# Designing a helical minibinder against RdgC

The binding site on recombination-associated protein RdgC from Myxococcota posed a mixed chemical problem. A long helix presented acidic side chains among aromatic and aliphatic ones, while a neighboring strand and loops offered hydroxyl groups, backbone polar atoms and more nonpolar surface. An 85-residue helical minibinder had to accommodate all of these on one face.

Target sequence: MDYVDRIERARFLGREFLVWLWHESEAKEGVLTLSNGEACEVWLEAQLTLVGAEDEKSESKLKSAMPSASPEAKEALRQGKLPIKAKLRIARGTQTWGFLLNADTLSIASVQIPALLREENDEKFYERMELVETLETILDDLLGQFLELRTSETWDGRVMPQLRDWVRAA

Starting binder: MTIEEIIEEYLEKYRELLENFFANDDNDDDDFEALLKEMAELQSQAVAKLIEVKKSSDDDFDPTALARAIIEFRRKVRELRREFR

All structures and effects came from computational prediction, and none was measured in a laboratory. Each candidate was compared with the parent sequence, meaning the best design up to that point.

## p.Arg74Gln/p.Arg85Ile

Binder Arg74 formed a salt bridge with target Asp140 and a hydrogen bond to the Leu106 backbone, while binder Arg85 paired with Glu133 and lay against Tyr126. Replacing both was predicted to be neutral, and the parent sequence stayed. Gln74 only grazed Asp140, but Ile85 rested on target Tyr126 and Met129. This nonpolar contact may have offset the lost charge pairs.

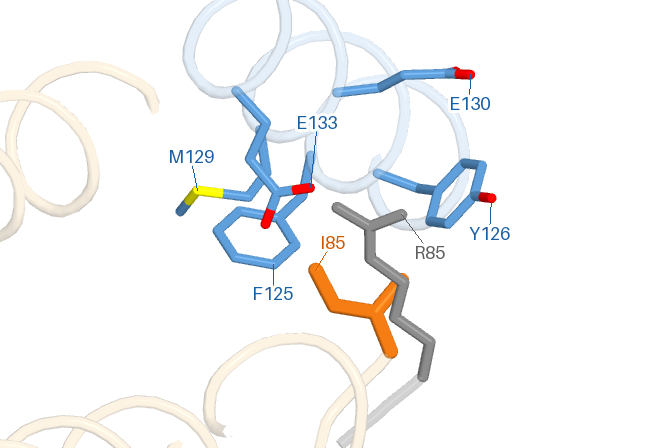
The p.Arg85Ile mutation near target Tyr126, Met129 and Glu133, with the old side chain gray, the new one orange and target residues blue. The close-ups each come from a single predicted structure, whose polar contacts are dashed; the text counts only contacts that most of the models share.

## p.Ala67Lys

Ala67, in the binder's third helix, sat against target Leu147. Lysine here was predicted to weaken binding and was discarded. It reached target Leu13, Leu106 and Leu147 and hydrogen-bonded to the Ala10 backbone, but binder Thr64 lost Leu13, and binder Leu66 and Ile70 lost Phe12. A long, charged side chain probably crowded this leucine-rich patch.

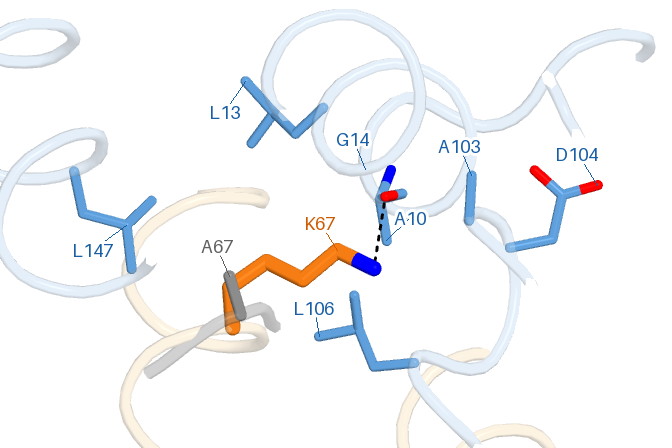
The p.Ala67Lys mutation among target Ala10, Leu13, Leu106 and Leu147.

## p.Val47Thr/p.Ile71Asn

Val47, in the binder's second helix, touched target Thr105, and Ile71, in the third, covered target Asp140 and Leu143. The predicted effect of making both polar was negative, so neither mutation was kept. Thr47 added a hydrogen bond to the Thr105 backbone, and Asn71 retained isoleucine's neighbors. However, binder Gln43 lost its bond to the target Leu106 backbone, and binder Arg78 its salt bridge to Glu136. An amide against Leu143 was a plausible liability, although the mutations were not separated.

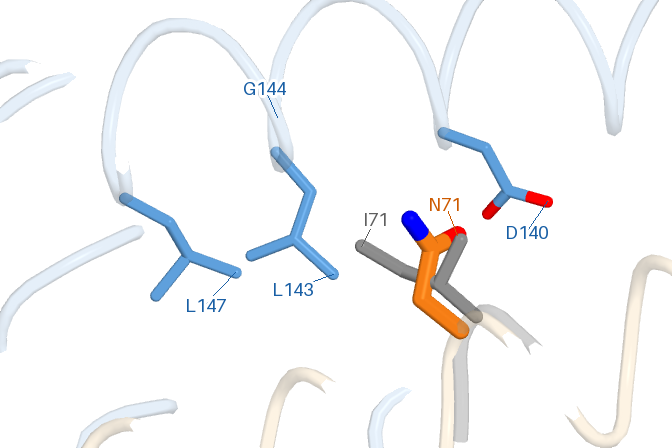
The p.Ile71Asn mutation beside target Asp140, Leu143 and Leu147.

## p.Val47Ile

This candidate added a methylene to binder Val47, which lay on target Thr105. It was computed to be neutral and was not retained. Ile47 extended to target Ser107, while binder Gln43 again lost its bond to Leu106. That bond's loss was therefore unlikely to explain the preceding result by itself.

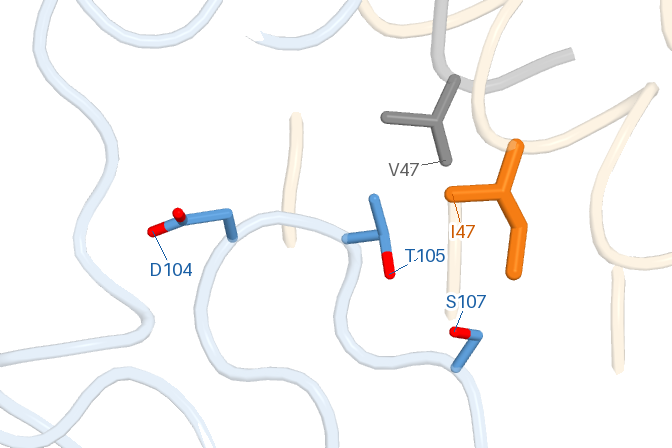
The p.Val47Ile mutation next to target Asp104, Thr105 and Ser107.

## p.Phe32Tyr/p.Arg78Met

Binder Phe32 nestled against target Phe125, Arg128 and Met129; binder Arg78 touched Glu133 and formed salt bridges with Glu136 and Asp140. Predicted binding was essentially unchanged, as was the parent sequence. Tyr32 kept only Phe125, and Met78 lay along Glu133 and Glu136. A new salt bridge from binder Arg85 to target Glu130 may have supplied some compensation.

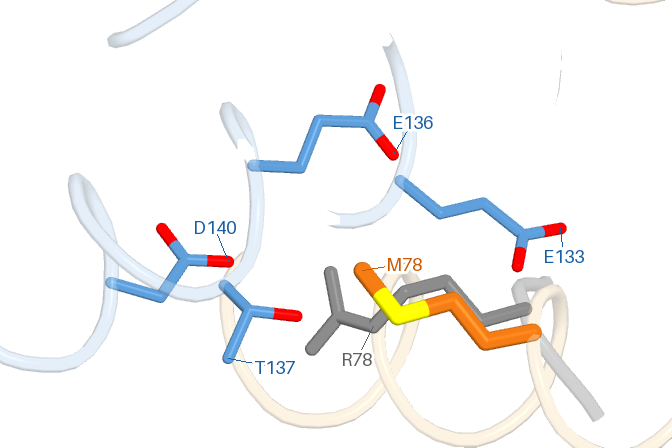
The p.Arg78Met mutation facing target Glu133, Glu136 and Asp140.

## p.Phe21Tyr/p.Arg78Leu

Phe21, in the binder's first helix, contacted target Phe125, while binder Arg78 engaged the acidic stretch from Glu133 to Asp140. This pair of mutations was computed to be unfavorable and was dropped. Tyr21 still met Phe125, but Leu78 reached only Glu133, and binder Ile71 slipped off Asp140. Branched leucine may have followed the target helix less well than flexible methionine, or the added tyrosine hydroxyl may have been costly.

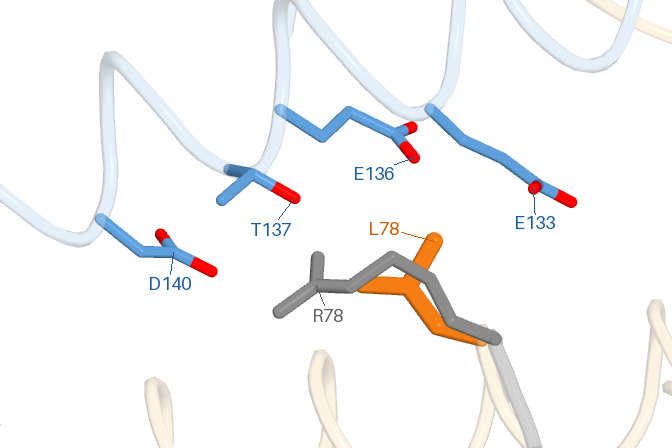
The p.Arg78Leu mutation opposite target Glu133, Glu136 and Asp140.

## p.Asp29Val

Asp29, in the binder's second helix, made a salt bridge with target Arg128. Valine was predicted to be neutral, leaving the parent sequence in place. It scarcely reached Arg128, while binder Phe32 picked up target Val132. The ion pair probably contributed little, as often happens when water competes for the charges.

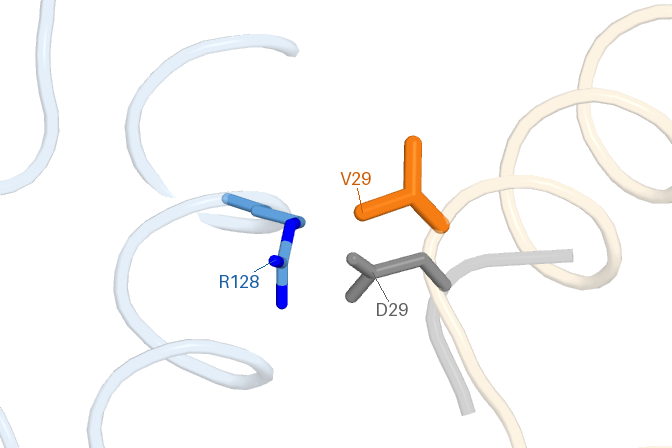
The p.Asp29Val mutation near target Arg128.

## p.Val47Met

Binder Val47, on target Thr105, was next exchanged for a longer, flexible side chain. The predicted effect was negligible, and valine stayed. Met47 contacted the same threonine without finding another partner, suggesting that extra length offered little here.

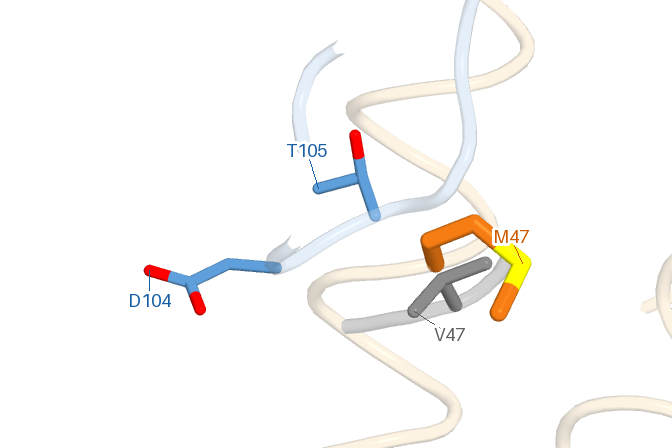
The p.Val47Met mutation beside target Asp104 and Thr105.

## p.Asn20Arg/p.Arg85His

Binder Asn20 had no persistent target contact, whereas the terminal Arg85 touched target Tyr126 and paired with Glu133. The candidate was computed to be neither favorable nor unfavorable and was set aside. Arg20 found no partner, and His85 kept Tyr126 without the salt bridge. Together with the isoleucine variant, this suggested that position 85 did not require a positive charge.

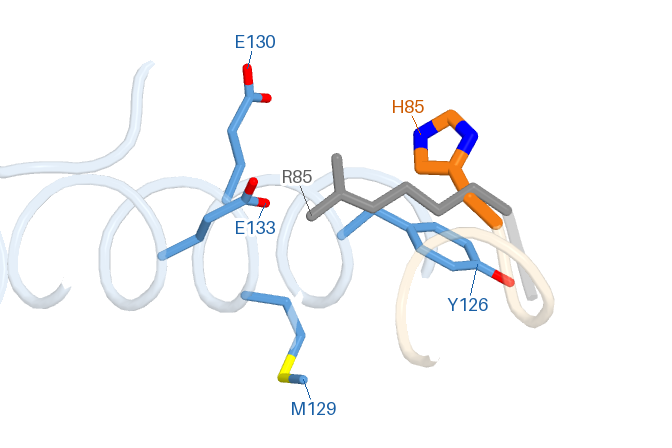
The p.Arg85His mutation near target Tyr126, Glu130 and Glu133.

## p.Arg78Met

Here binder Arg78, the partner of target Glu136 and Asp140, was mutated alone. Methionine was predicted to be neutral and was not carried forward. It lay against target Glu133 and Glu136, and binder Arg74 also gained contact with Glu136. Packing along the glutamate side chains apparently served about as well as pairing with the acidic groups.

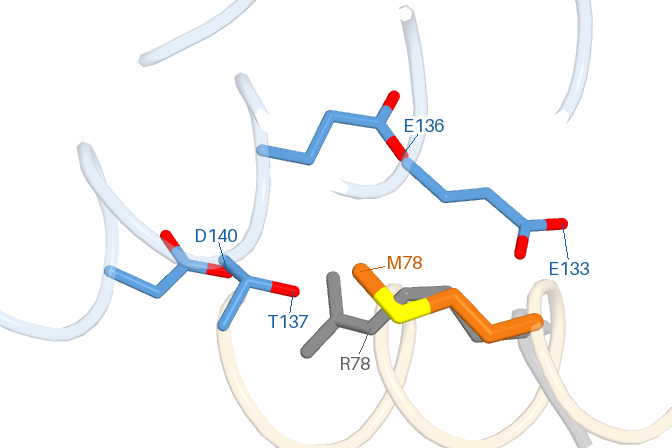
The p.Arg78Met mutation alongside target Glu133, Glu136, Thr137 and Asp140.

## p.Leu35Phe/p.Val47Ile

Binder Leu35 made no lasting contact with the target, and binder Val47 touched Thr105. Enlarging both had no clear predicted effect, so the parent sequence stood. Phe35 remained unengaged and Ile47 stayed on Thr105. Binder Glu33 gained a salt bridge to target Arg128, but binder Leu36 lost Val132 and Gln43 lost Leu106 and Ser107. The added bulk seemed merely to redistribute contacts.

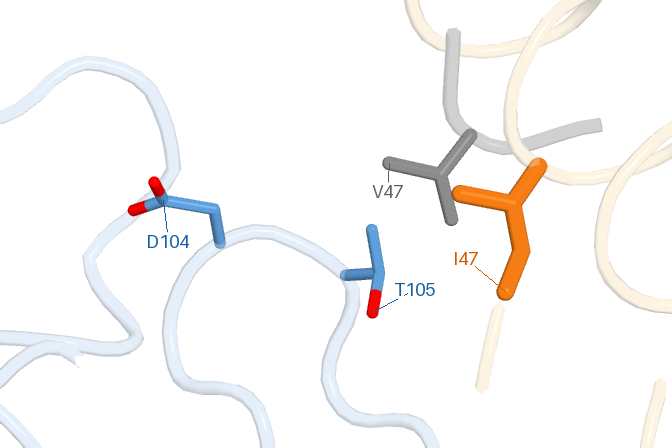
The p.Val47Ile mutation near target Asp104 and Thr105.

## p.Ala48Tyr/p.Arg81Asn

Ala48, in the binder's second helix, had no steady target partner. Arg81, in the third, touched target Met129 and formed salt bridges with Glu133 and Glu136. The combination was predicted to boost binding and became the parent sequence. Tyr48 reached target Thr105, while Asn81 kept Met129 and hydrogen-bonded to Glu133. Binder Glu33 also paired with Arg128, and binder Arg78 bonded to Thr137. The ring may have covered unused surface, and the compact amide may have fitted better than arginine, but neither mutation was tested alone.

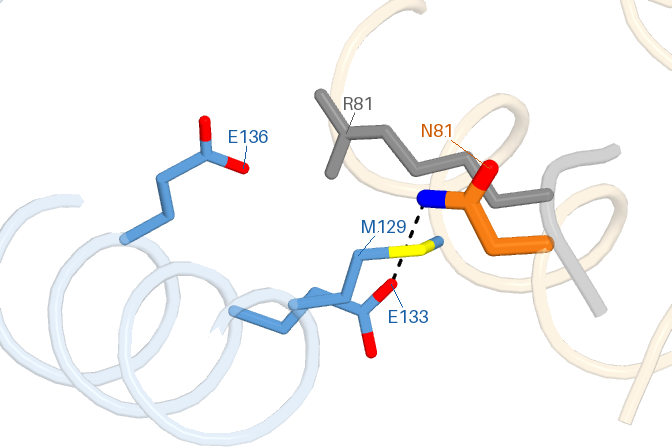
The p.Arg81Asn mutation facing target Met129, Glu133 and Glu136.

## p.Met39Gln/p.Pro63Gly

In the new parent sequence, Met39 lay on target Phe125 and Met129, and Pro63, in a binder loop, touched target Leu13. Mutating both was predicted to be neutral, and neither change was adopted. Gln39 had no stable contact, and Gly63 only brushed Phe12 and Leu13. New contacts, including binder Asp29 with target Lys124 and binder Thr64 with Thr151, may have balanced these losses.

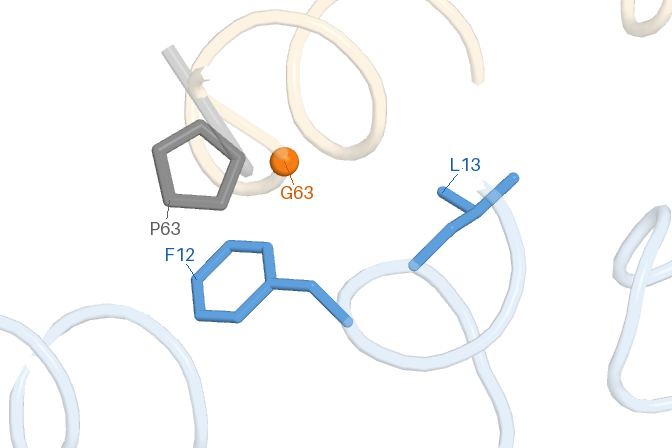
The p.Pro63Gly mutation beside target Phe12 and Leu13.

## p.Asp59Trp/p.Ile71Thr

Asp59 lay in a binder loop without a regular target partner, while binder Ile71 covered Asp140 and Leu143. This candidate was predicted to be deleterious and was rejected. Trp59 remained unengaged, and Thr71 kept isoleucine's neighbors. As with asparagine, a smaller polar residue probably covered Leu143 less effectively, though a cost from tryptophan could not be excluded.

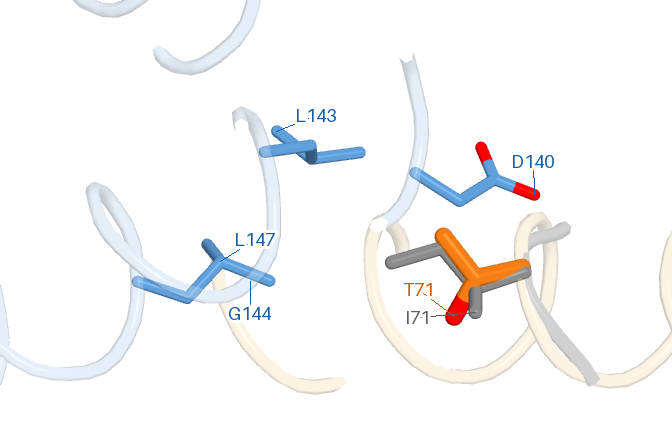
The p.Ile71Thr mutation against target Asp140, Leu143 and Leu147.

## p.Ile70Val

Ile70, in the binder's third helix, rested on target Leu106. Shortening it left predicted binding about the same, and isoleucine was retained. Val70 still reached Leu106, and binder Phe61 gained contact with target Arg11. The smaller branched side chain appeared sufficient for this nonpolar contact.

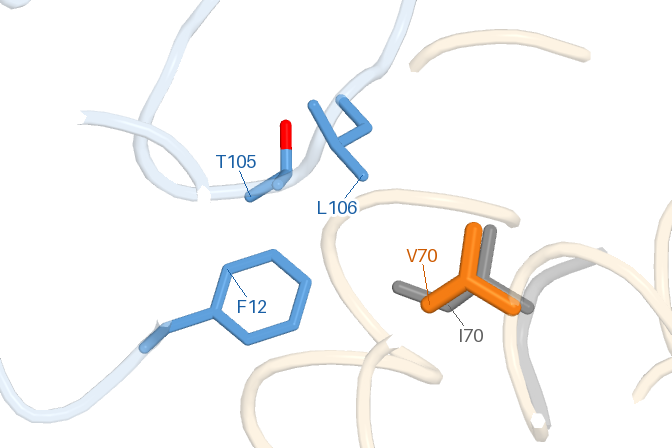
The p.Ile70Val mutation near target Phe12, Thr105 and Leu106.

## p.Asp58Lys/p.Asn81Leu

Binder loop residue Asp58 had no consistent target contact; binder Asn81 touched Met129 and hydrogen-bonded to Glu133. These mutations were predicted to diminish binding and were abandoned. Lys58 found no partner, and Leu81 touched Met129 and Glu133 without a hydrogen bond. Both arginine and asparagine had offered Glu133 a donor, so its absence was a plausible cause, although the loop's charge reversal might also have mattered.

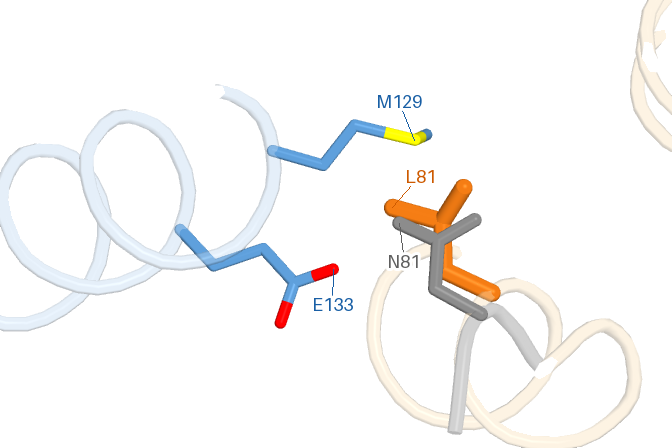
The p.Asn81Leu mutation beside target Met129 and Glu133.

## p.Ser44Asp

Ser44, in the binder's second helix, faced the target without a steady contact. Aspartate was predicted to strengthen binding, and this candidate became the parent sequence. Asp44 lay against target Thr105 and hydrogen-bonded to both Thr105 and Ser107. Elsewhere, binder Asp29 gained Lys124, while binder Glu33 lost Arg128 and Arg78 lost Thr137. The effect belonged to this mutation alone, probably because the carboxylate accepted hydrogen bonds that the shorter serine could not sustain.

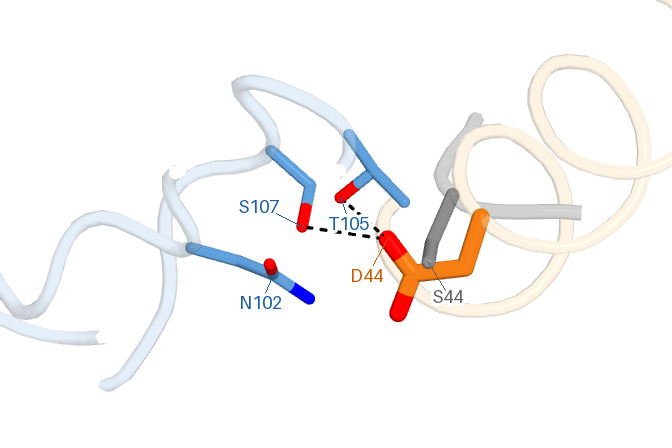
The p.Ser44Asp mutation near target Asn102, Thr105 and Ser107, with the old binder overlaid on the new pose.

## p.Thr64Val/p.Arg68Trp

Early in the binder's third helix, Thr64 touched target Leu13 and Leu147, and Arg68 lay against Leu147. Making both more hydrophobic was computed to be neutral, so the parent sequence was kept. Val64 retained Leu13 and traded Leu147 for Thr151, while Trp68 covered Gly144 and Leu147. The original side chains may already have supplied enough nonpolar surface.

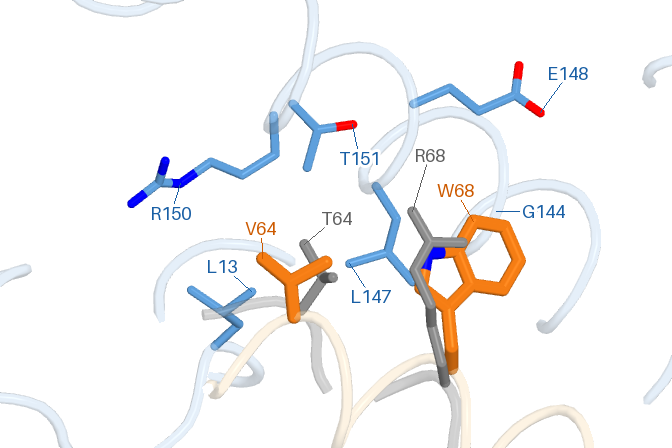
The p.Thr64Val/p.Arg68Trp mutations near target Leu13, Gly144, Leu147 and Thr151.

## The resulting design

The best design carried p.Ser44Asp/p.Ala48Tyr/p.Arg81Asn. Its predicted binding was far better than that of the starting binder, and its interface was modelled with confidence.

Final binder: MTIEEIIEEYLEKYRELLENFFANDDNDDDDFEALLKEMAELQDQAVYKLIEVKKSSDDDFDPTALARAIIEFRRKVRELNREFR

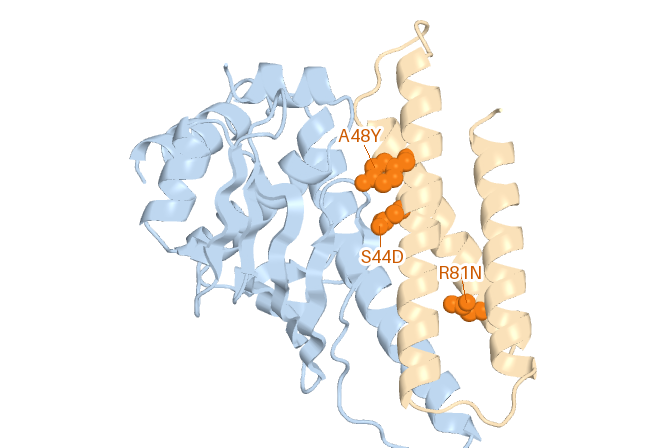
The whole final complex, with the target pale blue, the binder pale orange and the side chains differing from the start as orange spheres.

## What the predictions favored

At target Thr105 and Ser107, the predictions favored a hydrogen-bond acceptor at binder position 44, with aspartate giving the only gain traced to a single mutation. Beside it, Gln43 bonded to the target backbone, and valine, isoleucine or methionine served equally at 47. Tyrosine at 48 was favored jointly with asparagine at 81, where a donor for target Glu133 appeared useful.

The patch formed by target Phe12, Leu13, Leu106, Leu143 and Leu147 seemed to prefer closely fitted nonpolar groups on the binder: alanine at 67, isoleucine or valine at 70, and isoleucine at 71. At the other end, binder Phe21, Phe22, Phe32, Leu36 and Met39 covered target Phe125, Tyr126, Met129 and Val132, although some of this packing could be lost without a predicted penalty.

Charge pairing mattered less than the acidic target helix suggested, since salt bridges from binder positions 29, 74, 78 and 85 could each be given up in neutral candidates. Extra bulk at 35, 47 or 68 brought no predicted gain. The predictions argued most directly against lysine at 67 and, with the uncertainty of paired mutations, against small polar residues at 71, leucine at 81, and leucine at 78 combined with tyrosine at 21.